Scientist: The target is a tRNA-binding domain-containing protein from Porphyridiaceae, possibly just one domain of it: MYGFVSAGVLGGAARSSLVLSARCSTSILRSRSQRTHLIVRQMCEASGESDENKVQVVDRNYEEELPLTELSRLEIRVGKVVECERHPDADTLYVEKVDVGEDEPRTIVSGLVNFMSQEELNGRTVIVLCNLKPRAMRGIKSHGMLLCASNEDHTKVDPLTAPPDAAIGSLITFEGHRAAPMDAGNRASKAFDKVASEFNTDADGIARFNATPFMTEAGACYSPAKLQGSVS

The starting binder is a nanobody, numbered sequentially along its chain: QVQLVESGGGLVQPGGSLRLSCVASGFTGSKKSINWFRQAPGKEREFVAGVRGFSDAIYYADSVKGRFTVSRDDAKNTVYLQMNSLKPEDTGVYYCKRLRRGSSGDLWGQGTQVTVSS

Where does it sit?

Colleague: Structures and binding outcomes here are all computed, and nothing is measured. The nanobody covers an acidic stretch of the target from Asp99 to Pro105, strand residues Arg77 and Lys80, and a loop carrying Ala167 and Ile168. Its CDR1 makes hydrogen bonds to the target's backbone, CDR2 and CDR3 supply packing and salt bridges, and framework residues Phe37 and Phe47 rest on target Ala167.

Scientist: What does Y59K do in CDR2?

Colleague: It is predicted to be severely damaging. The binder's Tyr59 lies against target Lys80 and Ile168, and with lysine there, no reliable pose emerges. The mutation probably costs a broad packing surface while putting a positive charge beside Lys80. The starting design remains the incumbent.

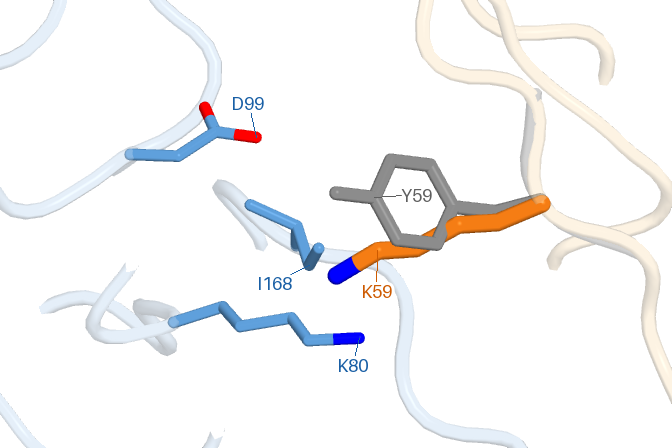
Y59K overlaid on the earlier pose near target Lys80, Asp99 and Ile168, with the old side chain gray, the new one orange and target residues blue. Here and below, any dashes link polar atoms that lie close in one sampled model; a bond that most other predictions lack is treated as absent in the text.

Scientist: And G102K, in CDR3?

Colleague: That design ranks better and becomes the incumbent. Glycine and lysine both only graze target Asp183, so the contacts don't explain the gain. The pose shifts, and replacing a flexible glycine may help shape the loop.

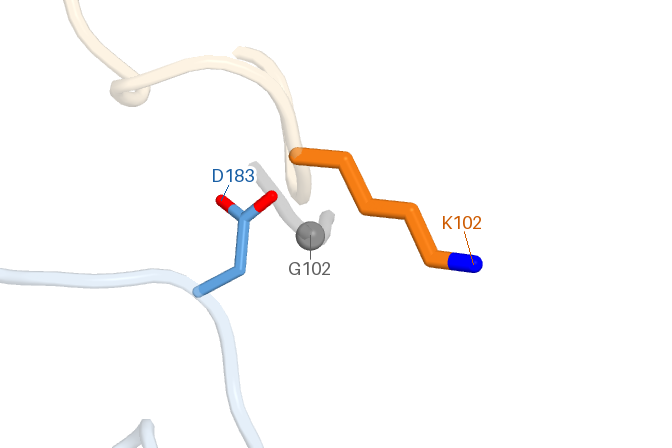
G102K with target Asp183.

Scientist: How does S33R fare in CDR1?

Colleague: It is predicted to bind far worse, so Ser33 stays. That serine hydrogen-bonds to the backbone of target Glu102, while its own backbone bonds to target Asp103. Arginine might seem suited to such acidic neighbors, but the model cannot place this binder with confidence. A long side chain probably has no room so close to the target's main chain.

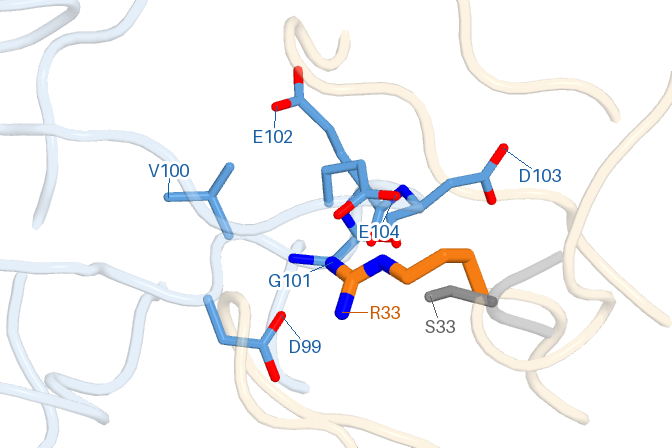
S33R overlaid on the earlier pose, with target residues Asp99 through Glu104.

Scientist: What about F54Y in CDR2?

Colleague: It is predicted to improve binding, and it joins Lys102 in the incumbent. The phenylalanine lies against target Asp99, Asp103, Glu104 and Pro105, with a main-chain hydrogen bond to Asp103. Tyrosine keeps that bond, trades packing on Asp103 for target Val82, and adds a hydrogen bond to Asp99. The pose shifts and binder Arg52 stops packing against Asp99, but a hydroxyl that can pair with the carboxylate plausibly outweighs that loss.

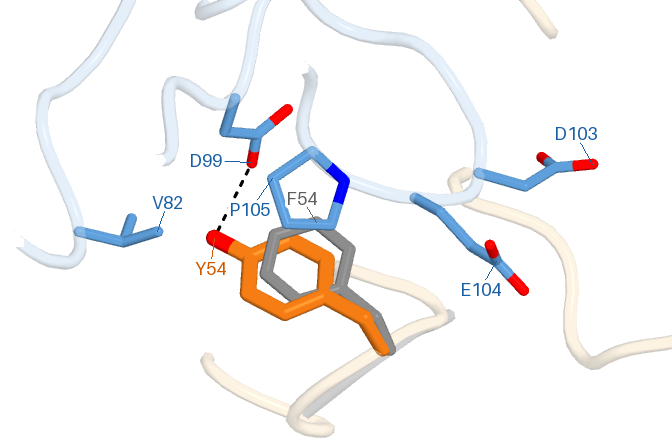
F54Y with target Val82, Asp99, Asp103, Glu104 and Pro105, the old binder overlaid on the new pose.

Scientist: What happens with S33T?

Colleague: It ranks far worse and is dropped. Threonine makes the same hydrogen bonds to target Glu102 and Asp103 as serine, but the binder shifts. Its Asn35 loses a bond to the backbone of target Ile168, and its Phe37 comes away from target Ala167 and Glu217. The extra methyl group seems to be accommodated at the expense of contacts elsewhere.

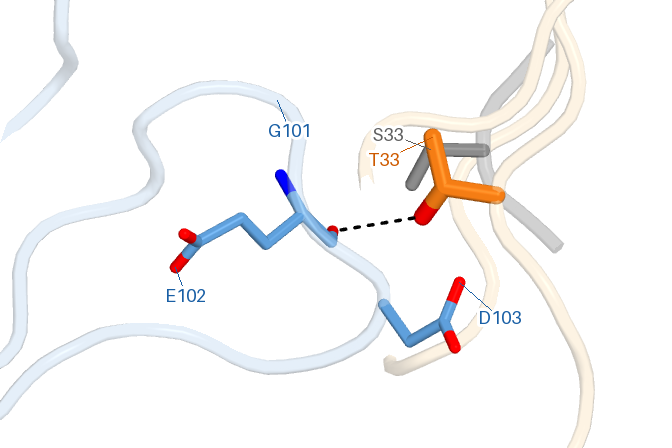
S33T with target Gly101, Glu102 and Asp103.

Scientist: And L99I in CDR3?

Colleague: The prediction is that it binds more weakly, so leucine stays. Both side chains pack against target Arg77, Gly101 and Glu102, and isoleucine also reaches Gly169. As the pose adjusts, binder Arg52 regains its packing on target Asp99, and binder Arg101 bonds to the backbone of target Glu104. However, binder Asn35 loses its bond to target Ile168, while binder Phe37 and Tyr59 leave target Glu217 and Lys80, respectively. Branching nearer the backbone may nudge the binder into a poorer overall fit.

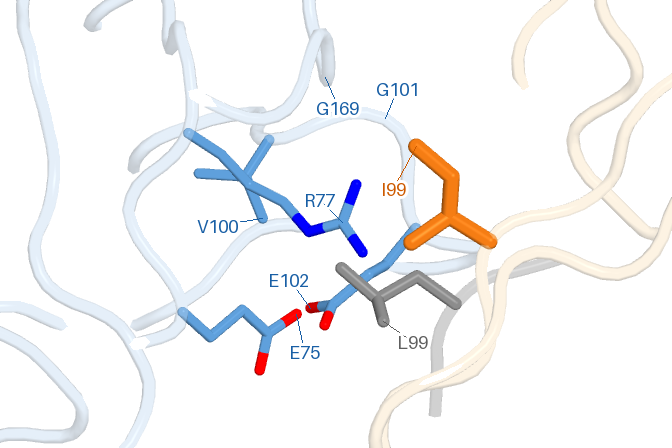
L99I with target Glu75, Arg77, Val100, Gly101, Glu102 and Gly169.

Scientist: How does Y54W compare?

Colleague: It ranks worse, and the incumbent keeps tyrosine. Tryptophan still covers target Val82, Asp99, Glu104 and Pro105, and adds packing on Asp103. But the binder adopts a different pose, without the hydrogen bonds to Asp99 and Asp103. This patch appears to value well-placed polar groups over ring size.

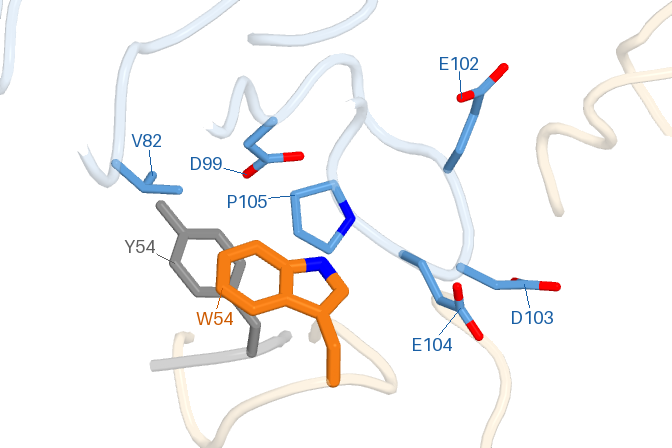
Y54W with target Val82, Asp99 and Glu102 through Pro105.

Scientist: What does K32Y do in CDR1?

Colleague: It is predicted to impair binding severely and is not kept. The binder's Lys32 only brushes target Asp103, yet the tyrosine version has no dependable pose. So faint a contact hardly explains that. The lysine may offer general attraction to the acidic loop, or a ring may disturb CDR1 next to Ser33.

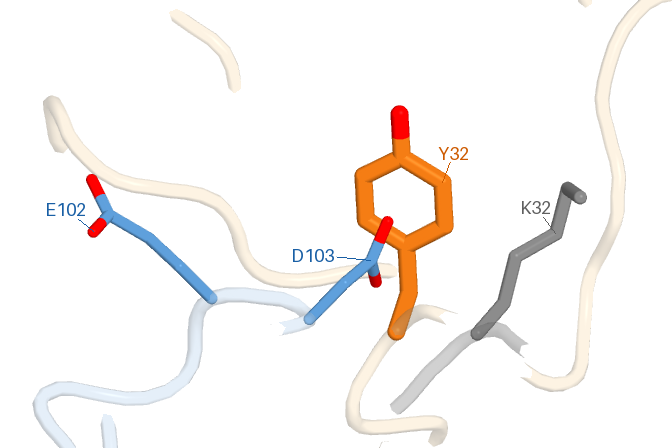
K32Y overlaid on the earlier pose, with target Glu102 and Asp103.

Scientist: And D106T in CDR3?

Colleague: Binding is predicted to be much weaker, so aspartate stays. The binder's Asp106 forms a salt bridge with target Arg77, which the neutral threonine scarcely reaches. The pose shifts, and binder Asn35, Phe37 and Asp62 lose contacts with target Ile168, Glu217 and Asp165, respectively. That suggests the charge pair helps position the whole nanobody.

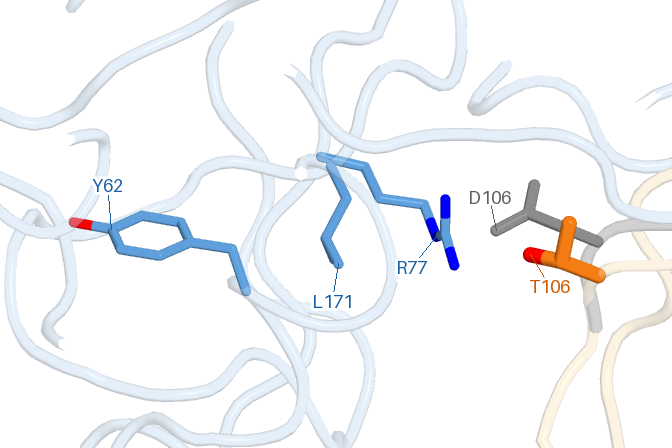
D106T with target Tyr62, Arg77 and Leu171.

Scientist: What about its neighbor, with L107I?

Colleague: That is predicted to be tolerated, ranking about level with the incumbent, which is unchanged. Neither side chain makes lasting contact with the target. The pose moves, but this exchange of similar hydrophobic residues seems to matter little.

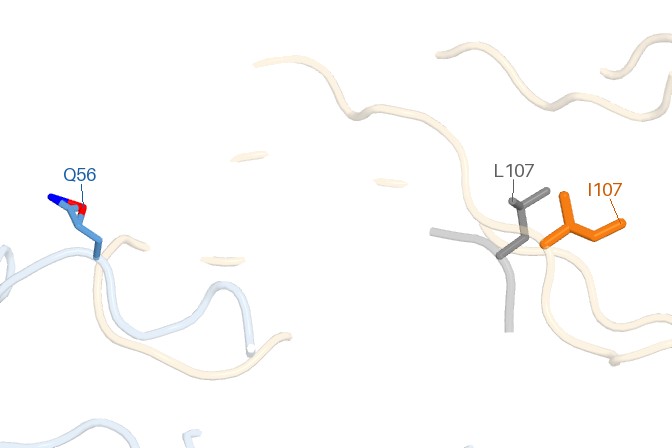
L107I with target Gln56.

Scientist: How does S33K fare?

Colleague: It ranks far worse and is set aside. Serine's hydrogen bonds to target Glu102 and Asp103 give way to a complex that cannot be modelled confidently. Lysine is slimmer than arginine, but apparently still too long for this position.

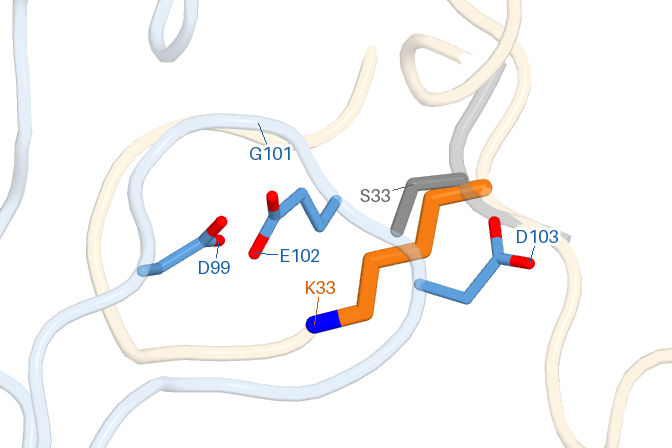
S33K overlaid on the earlier pose, with target Asp99, Gly101, Glu102 and Asp103.

Scientist: And S33Y?

Colleague: It is predicted to be highly damaging, again without a trustworthy pose, so Ser33 remains. Tyrosine has a hydroxyl, but carries it much too far out to mimic serine's bond to target Glu102. With charged, aromatic and small branched replacements all faring badly, tight space is the likeliest common explanation.

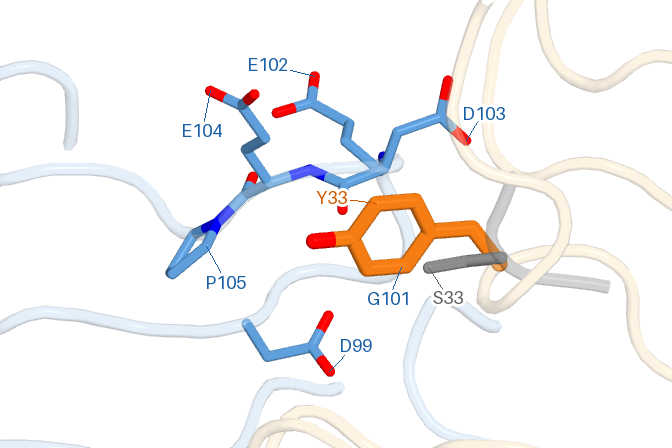
S33Y overlaid on the earlier pose, with target Asp99 and Gly101 through Pro105.

Scientist: What does K102P do in CDR3?

Colleague: It is predicted to be advantageous, and the new incumbent carries Pro102 with Tyr54. Proline, like lysine, only skims target Asp183, but the pose shifts and nearby contacts change. Binder Arg101 gains a salt bridge with target Glu75, and binder Ser104 hydrogen-bonds to the same glutamate. Arg101 also approaches the like-charged target Arg77 and stops packing on target Arg106. Binder Leu99 leaves target Glu102, and binder Ser103 loses its backbone bond to Asp183.

Since lysine outranks glycine and proline outranks lysine, a positive charge is evidently not required here. The order would fit a loop that benefits from being less flexible.

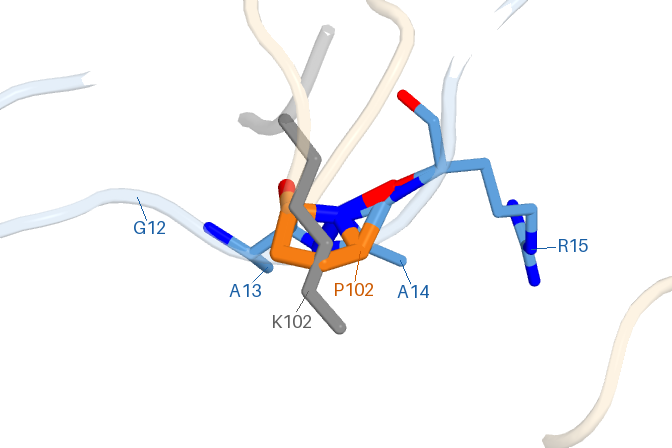
K102P with target Gly12, Ala13, Ala14 and Arg15, the old binder overlaid on the new pose.

Scientist: What about K97Y, at the base of CDR3?

Colleague: That design is predicted to bind far worse, so lysine is retained. The binder's Lys97 sits near target Arg77, which looks unfavorable, but in the incumbent it also hydrogen-bonds to the backbone of target Gly169. Tyrosine makes no stable target contact, and the binder takes a different pose. The bond, or the fit of a slender side chain, probably matters more than the repulsion.

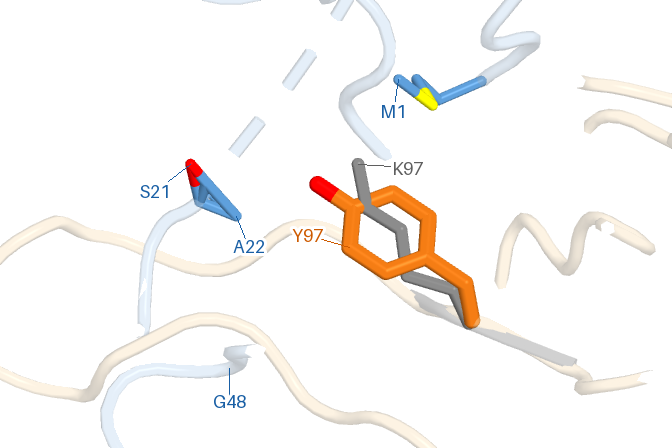
K97Y with target Met1, Ser21, Ala22 and Gly48, the old binder overlaid on the new pose.

Scientist: And F27W in CDR1?

Colleague: It ranks about the same, and the incumbent stands. The pose shifts, but neither ring touches the target consistently, so the larger one seems to have nothing to gain.

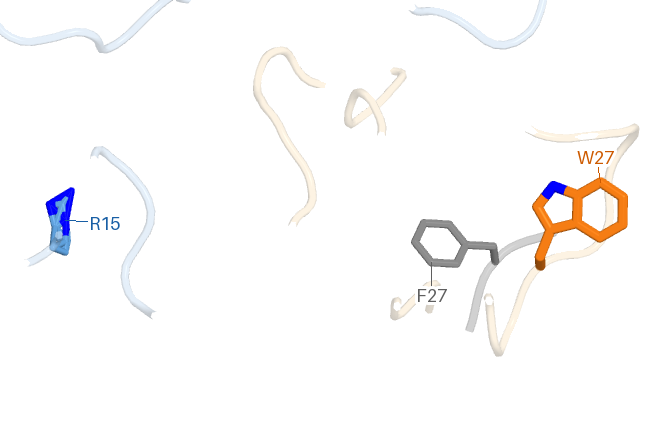
F27W with target Arg15.

Scientist: What happens with N35D?

Colleague: It is predicted to impair binding greatly and is not carried forward. The binder's Asn35 hydrogen-bonds to the backbone of target Ile168, and with aspartate the pose becomes uncertain. The two residues are similar in shape, but aspartate cannot donate a hydrogen bond. If the partner is the backbone carbonyl, the mutation leaves a negative charge facing another acceptor.

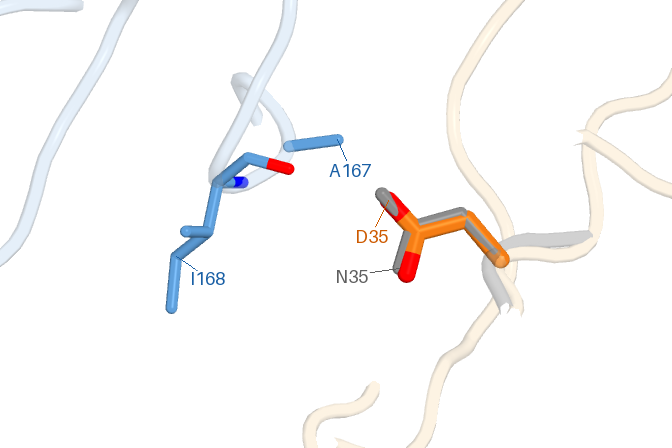
N35D overlaid on the earlier pose, with target Ala167 and Ile168.

Scientist: Which design comes out best overall?

Colleague: The one carrying F54Y and G102P, the latter reached by way of lysine. It ranks far better than the start, and its interface is predicted with confidence: QVQLVESGGGLVQPGGSLRLSCVASGFTGSKKSINWFRQAPGKEREFVAGVRGYSDAIYYADSVKGRFTVSRDDAKNTVYLQMNSLKPEDTGVYYCKRLRRPSSGDLWGQGTQVTVSS

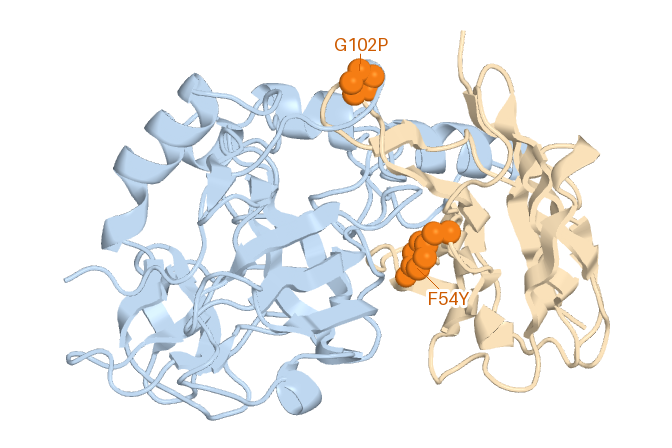
The whole final complex, with the target pale blue, the binder pale orange and the side chains that differ from the start as orange spheres.

Scientist: So what does this target want from a binder?

Colleague: The predictions favor precise hydrogen bonds to its backbone: a small serine at binder position 33 for target Glu102, an asparagine at 35 for Ile168, and a lysine at 97 for Gly169. They favor tyrosine at 54, where it both packs and bonds to target Asp99, and at 59, against target Lys80 and Ile168. In CDR3 they prefer leucine at 99, an acidic residue at 106 opposite target Arg77, and proline at 102, which seems to set the loop against target Glu75. The binder's Arg52, Arg98 and Arg101 supply further salt bridges, and Phe37 and Phe47 add packing, though no mutation tests them.

The changes to avoid are anything larger than serine at 33, a negative charge at 35, lysine at 59, tryptophan at 54, tyrosine at 32 or 97, isoleucine at 99, and loss of the acid at 106. Conservative swaps at 27 and 107 make little predicted difference, but within the interface even one added methyl group can be costly.